Designing a nanobody against a putative hemerythrin-like protein

The target is the putative hemerythrin-like metal-binding domain-containing protein from Terasakiella.

Target sequence: MIEISWAYKKHSVGNDKLDEQHKMLLNLINQLFVQSSVLVNPEHDKGYGFILDALMKYVDGHLAYEESLLEQIGYADLDNHKIAHQKFLDKVQSLSLESADEGLKKDLVHFLMNWWENHIMTEDMKYKPFVEALSN

Starting nanobody, numbered sequentially along the chain: QVQLQESGGGLVQSGGSLRLSCAASRNILILDSMGWYRQAPGNQRELVASISFFGDTNYVDSVKGRFTISRDIAENTVYLQMNSLNPEDTAVYYCKGELTYKGRRTDYWGKGTQVTVSS

Predicted structure:
């Protein structure tokens, strides 16, 4: 697995604030990938743990912001979007509880990288026409 | 351990501008917030401006409209743009990062950069 790079044409949902949040998530995921690629020792475990904690805080805030915005504009598919978000959170929690060793850390990172890109390009793109009209 | 390094201080005339930079040794997104504090001789260190994890900014009243805090995530750097400087802004400016991890708060401080505003 290699790091994902932000590509405006591919990943933008047409809203600057949502795009910024997606970029911040990507930055944290790529940093977690870097930390998961080092041999396990106490110093490197601290680095991974700090990044994972920051990532989870950001995920919680981003999903809440996105869902609130979609609710405000009356996005018709909001309930299904929330279900996708909850499935993601449940999977991350399950993989985080199992990520005590190197293989499980790589499994979590792999899942996060795939989810970030696939979720944007499928579920988030569905709302793009409706959020483009907001201030940007 | 996060290391913070300030730069951009110096001597400037009243009404002038300076831009301070604070480079972090780690991804600044691990921090709950970052901010700028200043300390003039004989005074306590005071908050000037802060930026939260999500980008919400806060300013002390004496700098509102003149100072702007911002960040560059890719460069792991936080900035303080200081415009319309006056002699009362003269101080050592410190960068601060705040981290809460597993319920414990840790504060990281830079060594400071001197800003001197001449009348």
């Amino acid at each position: 697995m290699i790091e994902i790079s932000w590509a405006y044409k591919k990943h933008s949902v047409g809203n600057d604030k949502l795009d910024e949040q997606h970029k911040m998530l990507l930055n944290l995921i790529n940093q977690l990938f870097v930390q998961s690629s080092v041999l396990v020792n106490p110093e490197h475990d601290k680095g991974y743990g700090f990044i994972l904690d920051a990532l989870m805080k950001y995920v919680d805030g981003h999903l809440a912001y996105e869902e609130s915005l979609l609710e405000q504009i009356g996005y018709a598919d909001l309930d299904n979007h929330k279900i996708a978000h909850q499935k993601f959170l449940d999977k991350v929690q399950s993989l985080s509880l199992e990520s005590a060793d190197e293989g499980l850390k790589k499994d979590l990172v792999h899942f996060l990288m795939n989810w970030w890109e696939n979720h944007i390009m499928t579920e988030d793109m569905k709302y793009k026409p409706f959020v483009e009209a907001l201030s940007n | 351990q996060v290391q913070l390094q300030e730069s951009g201080g110096g001597l400037v005339q009243s009404g002038g501008s300076l831009r301070l930079s604070c480079a972090a040794s780690r991804n600044i997104l691990i921090l709950d917030s970052m901010g700028w504090y200043r300390q003039a001789p004989g005074n306590q260190r005071e908050l000037v401006a802060s930026i939260s994890f999500f980008g919400d900014t806060n300013y002390v009243d004496s700098v509102k409209g003149r100072f702007t805090i911002s960040r560059d995530i890719a460069e792991n750097t936080v900035y303080l743009q200081m415009n319309s400087l006056n002699p009362e802004d003269t101080a050592v400016y410190y960068c601060k990062g705040e981290l809460t991890y597993k319920g414990r708060r840790t504060d990281y401080w830079g060594k400071g950069t001197q800003v001197t505003v001449s009348s």

None of these binders has been made or assayed, so every structure and every effect on binding is a prediction.

Mutant 1. Arginine in place of Tyr101, in the binder's CDR3, is expected to hurt binding relative to the starting design, our first reference. The tyrosine lies against target Gly49, Phe50 and Asp53, and with arginine the binder cannot be placed reliably. A glycine leaves an open spot on a helix where a flat ring can settle, and a flexible, charged side chain is probably a poor substitute there. The reference stays.

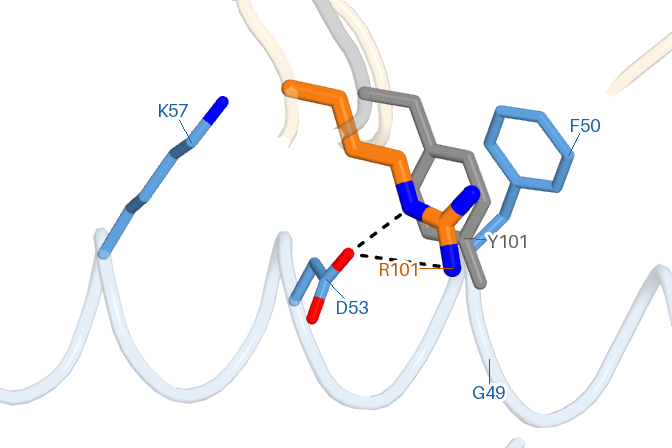
Arginine in place of Tyr101 near target Gly49, Phe50, Asp53 and Lys57, with the old side chain gray, the new one orange and target residues blue. The close-ups each come from a single predicted structure, whose polar contacts are dashed; the text goes by what most predictions agree on, which may be fewer bonds.

Mutant 2. Valine in place of Met34, in CDR1, is expected to help. Neither residue makes lasting contact with the target, and elsewhere binder Phe53 loses its contact with target Ala54, so the contacts do not explain the gain. This position usually points into a nanobody's core, where it may influence how the loops sit. The Val34 mutant becomes the reference.

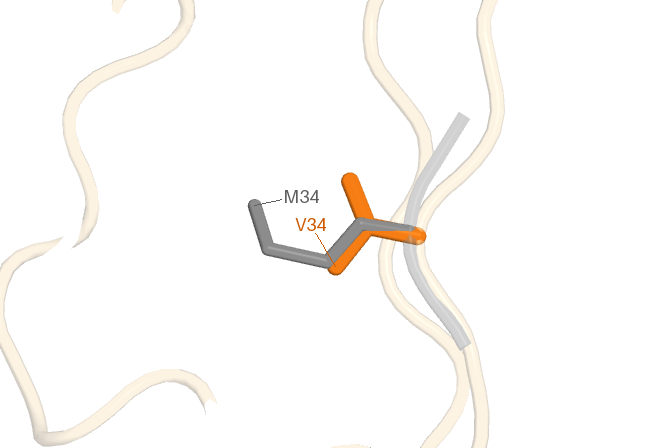
Valine in place of Met34, with no target residue near enough to be drawn.

Mutant 3. Methionine in place of Ile30 in CDR1, together with proline in place of Tyr101, is expected to hurt a great deal. Ile30 nestles against target Phe50, Ile51 and Ala54, while Tyr101 also touches Phe50; the mutant has no dependable pose. Methionine is more flexible than isoleucine, and proline removes the aromatic ring and constrains the backbone. Either could be responsible, and both are dropped.

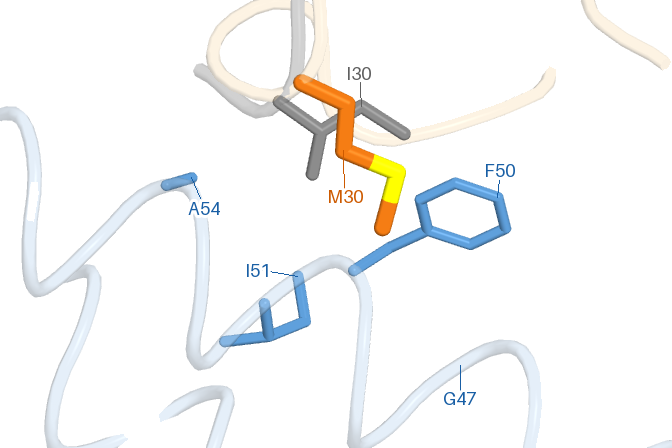
Methionine in place of Ile30, shown with target Gly47, Phe50, Ile51 and Ala54.

Mutant 4. With aspartate in place of Phe54, in CDR2, binding is expected to suffer badly. The phenylalanine covers target Gln21, Tyr58, Gly61 and His62, whereas the aspartate mutant finds no convincing placement. A short carboxylate cannot cover the same surface and is costly to take out of water, which suggests that this site needs a nonpolar side chain. Phe54 remains.

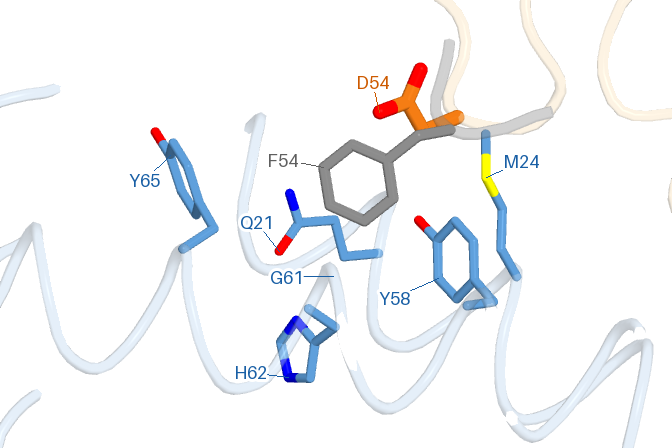
Aspartate in place of Phe54, with nearby target residues including Gln21, Tyr58, Gly61 and His62.

Mutant 5. Serine in place of Tyr101 is expected to hurt severely. The binder's position becomes uncertain, and nothing reliable replaces the packing on target Gly49, Phe50 and Asp53. Serine keeps a hydroxyl but has neither the reach nor the broad face of tyrosine, so the ring is probably what matters. The reference is unchanged.

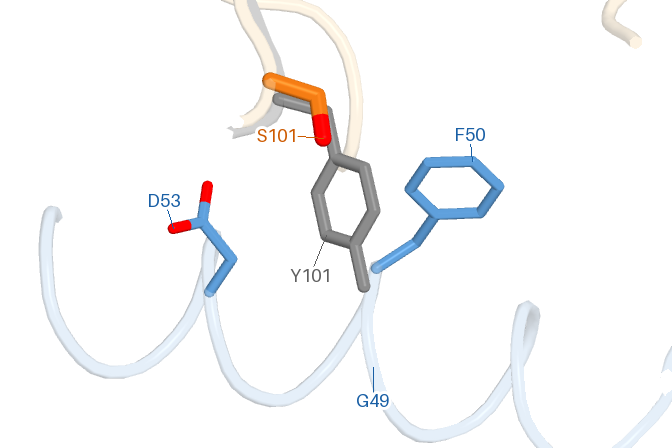
Serine in place of Tyr101, laid onto the earlier design's pose beside target Gly49, Phe50 and Asp53.

Mutant 6. Putting serine in place of Asp32, in CDR1, is expected to hurt. The aspartate forms a salt bridge with target Lys57, and the serine mutant yields no trustworthy pose. Serine can accept a hydrogen bond but offers no negative charge to the lysine, so losing the ion pair is the likely cause. Asp32 is kept.

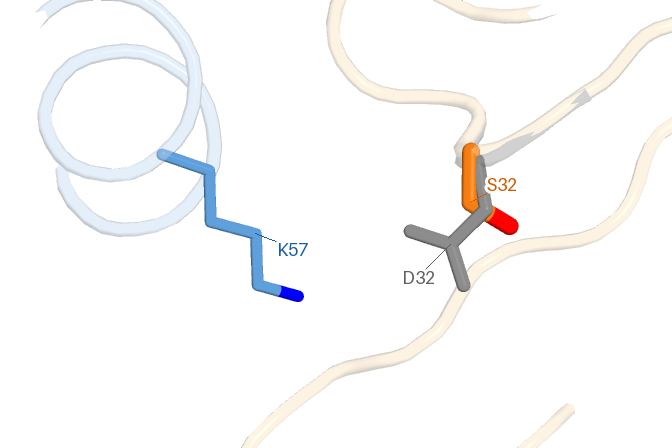
Serine in place of Asp32, shown with target Lys57.

Mutant 7. Proline in place of Leu29 in CDR1 and lysine in place of Thr100 in CDR3 are together expected to hurt greatly. In the reference, Leu29 rests on target Met24 and Leu28, and Thr100 makes a backbone hydrogen bond to target Lys57. The mutant cannot be positioned with confidence. Proline may spoil the hydrophobic fit, and the new lysine may be repelled by Lys57, but these effects cannot be separated. Neither change is kept.

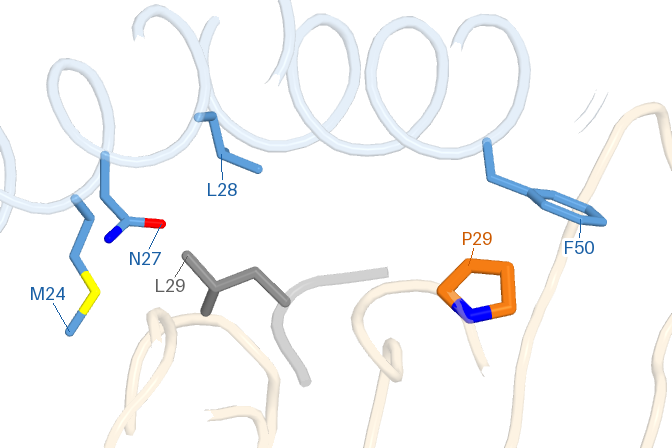
Proline in place of Leu29, laid onto the earlier design's pose near target Met24, Asn27, Leu28 and Phe50.

Mutant 8. Methionine in place of Ile30, now paired with phenylalanine in place of Thr100, is expected to hurt heavily. No clear pose emerges to preserve Ile30's packing on target Phe50, Ile51 and Ala54 or Thr100's hydrogen bond to Lys57. Methionine at 30 has now appeared in two poor mutants, though never alone, and the bulky phenylalanine could equally be at fault. The reference stands.

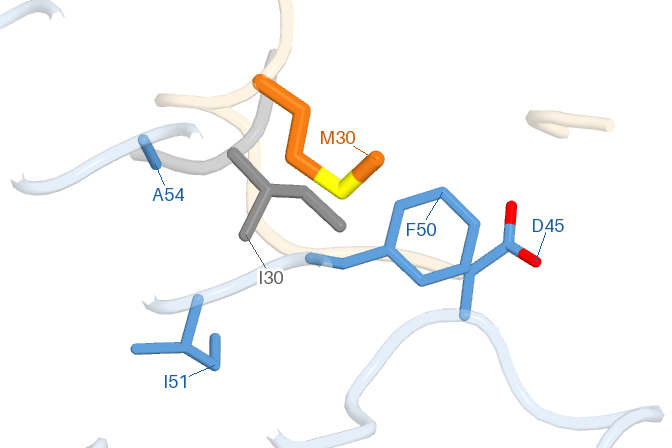
Methionine in place of Ile30, shown with target Asp45, Phe50, Ile51 and Ala54.

Mutant 9. Tyrosine in place of Phe53 and leucine in place of Phe54, both in CDR2, are expected to help. Binder position 53 goes from touching target Lys57 and Tyr58 to touching only Tyr58. Position 54 keeps Tyr58 and Gly61 but gives up Gln21 and His62. A smaller footprint can therefore go with a better prediction. Leucine may fit more comfortably while staying nonpolar, and the tyrosine hydroxyl may suit an exposed edge, but neither can be credited alone. Both join Val34 in the new reference.

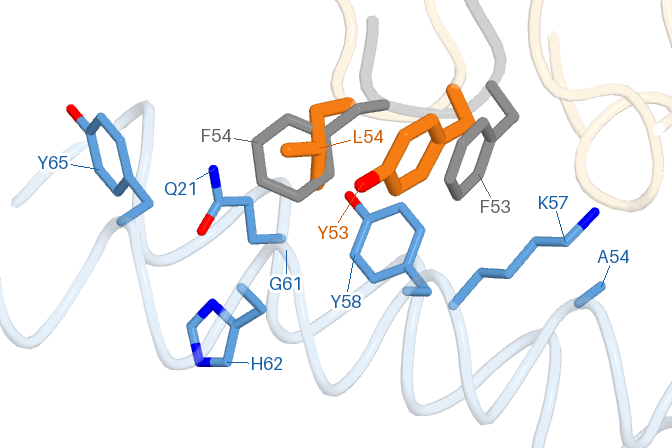
Tyrosine in place of Phe53 and leucine in place of Phe54, among target residues including Gln21, Lys57, Tyr58, Gly61 and His62.

Mutant 10. Glutamate in place of Asp56 in CDR2, with glutamine in place of Thr100, is expected to hurt substantially. Asp56 forms a salt bridge with target Lys17, but the longer glutamate lies against target Tyr65 instead. Gln100 retains the backbone hydrogen bond to Lys57. Elsewhere, binder Tyr53 gains contact with Lys57 and Tyr101 slips off Gly49. The broken salt bridge is a plausible cause, since an ion pair depends on reach as well as charge, though the glutamine may contribute. Both changes are discarded.

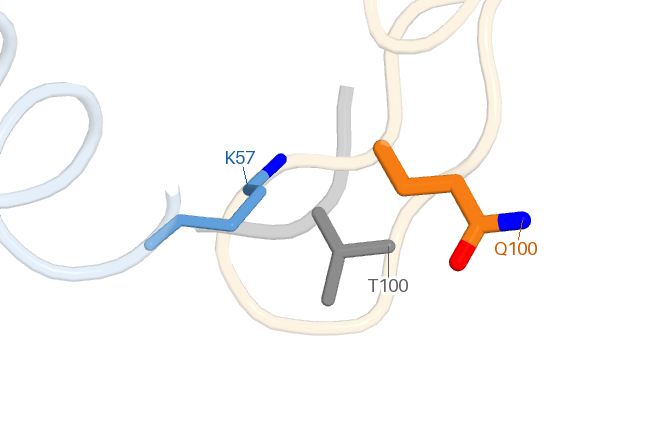
Glutamine in place of Thr100, shown with target Lys57.

Mutant 11. With glycine in place of Leu54 and asparagine in place of Asp56, binding is expected to be much weaker. The predicted placement is unreliable. Glycine has no side chain to lay on target Tyr58 and Gly61, and asparagine lacks the charge that pairs with target Lys17. Either loss could loosen CDR2's hold, and the reference is retained.

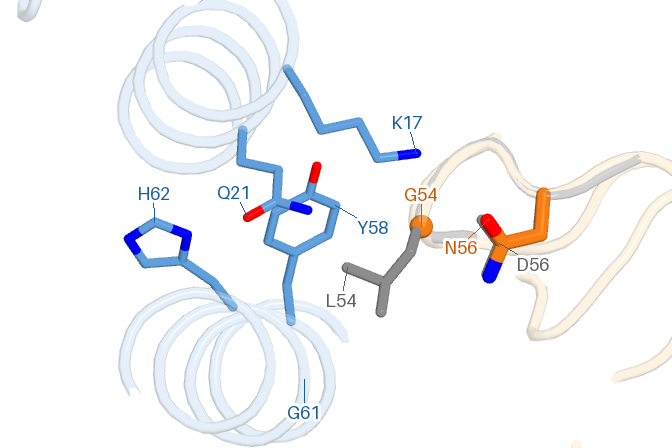
Glycine in place of Leu54 and asparagine in place of Asp56, laid onto the earlier design's pose near target Lys17, Gln21, Tyr58, Gly61 and His62.

Mutant 12. Methionine in place of Arg26, in CDR1, is expected to make little difference. The arginine only grazes target Gly47 and Phe50, and methionine makes no persistent contact. Binder Leu54 picks up a backbone hydrogen bond to target Lys17, with no evident benefit. Position 26 seems to lie at the rim of the interface, and Arg26 stays.

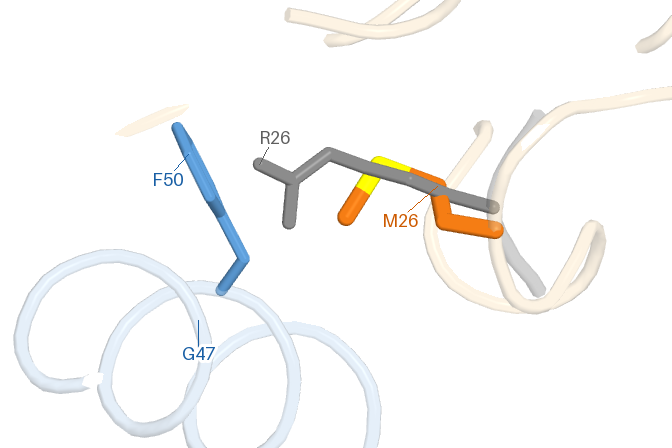
Methionine in place of Arg26, shown with target Gly47 and Phe50.

Mutant 13. Glutamate in place of Arg26 is expected to leave binding about the same. The light touch on target Gly47 and Phe50 disappears and nothing replaces it. Positive, neutral and negative side chains all fare alike here, so the target appears indifferent to charge at this position. The reference does not change.

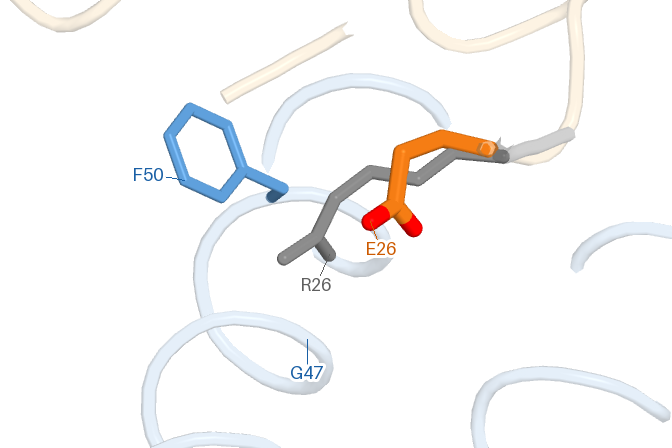
Glutamate in place of Arg26, shown with target Gly47 and Phe50.

Mutant 14. Proline in place of Leu31 in CDR1, combined with phenylalanine in place of Leu54, is expected to hurt a great deal. Position 31 has no stable target contact in either form, yet the binder shifts. Phe54 keeps target Tyr58 and Gly61, and adds Gln21 and a backbone hydrogen bond to Lys17. In the framework, Arg71 forms a salt bridge with target Glu20, and Ile73 reaches target Glu20 and Asn27. Meanwhile, binder Leu29 leaves Met24 and Leu28, and binder Asn27 loses its hydrogen bond to the target's own Asn27. Because earlier references accommodate Phe54, distortion of CDR1 by proline is the likelier cause, although it is not isolated. Neither change is carried forward.

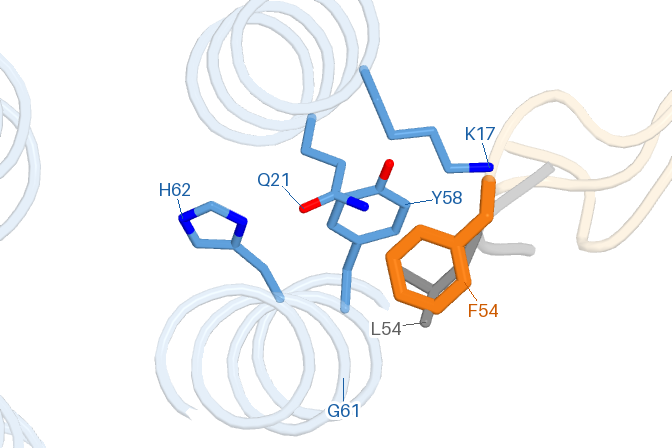
Phenylalanine in place of Leu54, shown with target Lys17, Gln21, Tyr58, Gly61 and His62.

Mutant 15. Glutamine in place of Leu99, in CDR3, is expected to help. Leucine sits against target Phe50, while glutamine only brushes it, so the contacts do not account for the improvement. A polar side chain may be more comfortable at a partly exposed position, or it may let the loop settle differently. The Gln99 mutant becomes the reference.

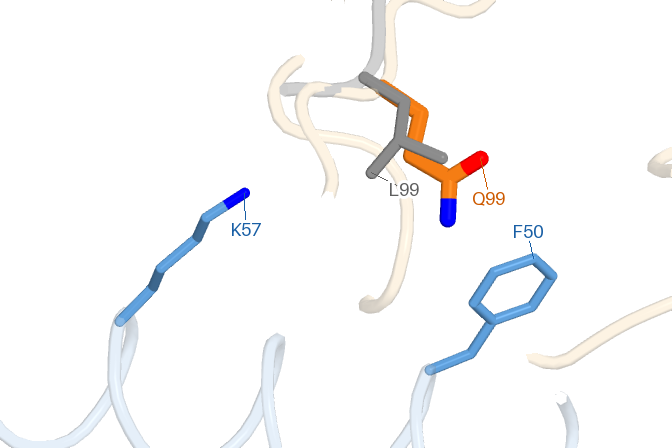
Glutamine in place of Leu99, shown with target Phe50 and Lys57.

Mutant 16. Arginine in place of Tyr101, made in this newer reference, is expected to hurt severely. The arginine forms a salt bridge with target Asp53, but the packing on Gly49, Phe50 and Asp53 is lost. Binder Thr100 also loses its backbone hydrogen bond to Lys57, while Tyr53 gains contact with that lysine. An exposed ion pair apparently cannot repay the loss of the ring, in keeping with the other replacements at 101. The tyrosine stays.

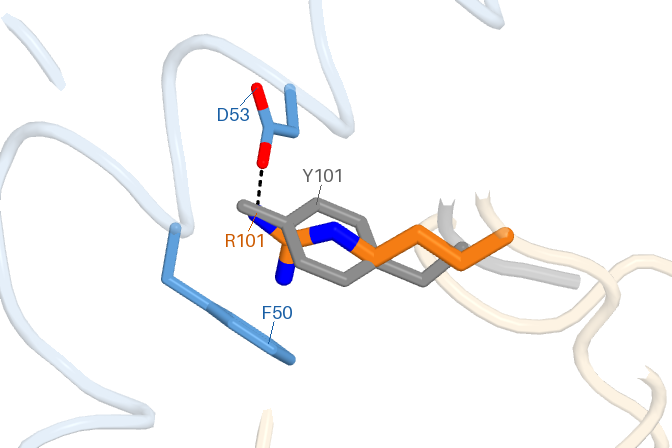
Arginine in place of Tyr101 near target Phe50 and Asp53, with the old binder laid onto the new pose.

The best design overall is mutant 15, which carries Val34, Tyr53, Leu54 and Gln99. It is expected to bind far better than the starting nanobody, although confidence in its modelled interface is only moderate.

Final sequence: QVQLQESGGGLVQSGGSLRLSCAASRNILILDSVGWYRQAPGNQRELVASISYLGDTNYVDSVKGRFTISRDIAENTVYLQMNSLNPEDTAVYYCKGEQTYKGRRTDYWGKGTQVTVSS

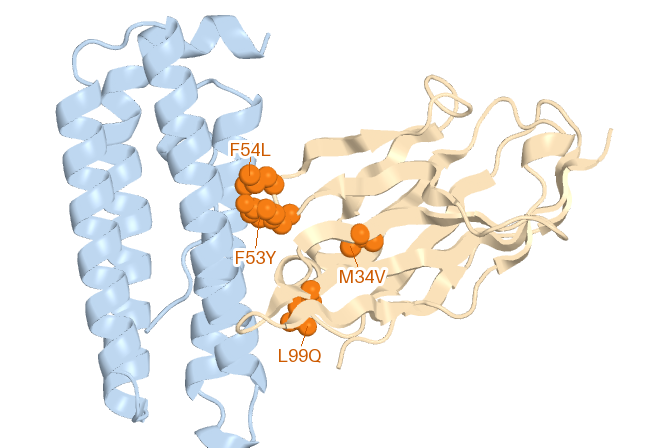
The whole final complex, with the target pale blue, the binder pale orange and side chains that differ from the start as orange spheres.

The predictions favor a binder that lays nonpolar side chains across the target's helices and pairs acids with its lysines. The clearest preferences, each supported by single changes, are an aromatic ring at 101 over target Gly49, Phe50 and Asp53, a nonpolar residue at 54 against Tyr58 and Gly61, and aspartate at 32 opposite Lys57. Leucine at 54 does best in company with Tyr53, which also rests on Tyr58.

Evidence from paired changes favors keeping binder Leu29 on target Met24 and Leu28, Ile30 on Phe50 and Ala54, Asp56 opposite Lys17, and Thr100 with its backbone hydrogen bond to Lys57. Binder Asn27 and Ile73, which meet target Asn27 and Met24 respectively, are never varied. Valine at 34 and glutamine at 99 are favored for reasons the contacts do not reveal, and position 26 is tolerant, even though Arg26 touches Phe50 in the final model.

The predictions argue against arginine or serine at 101, aspartate at 54 and removal of the charge at 32. Less directly, they also argue against disturbing Asp56 or putting proline at 29, 31 or 101. New contacts, salt bridges included, appear to be a poor trade when they cost the existing packing on this target.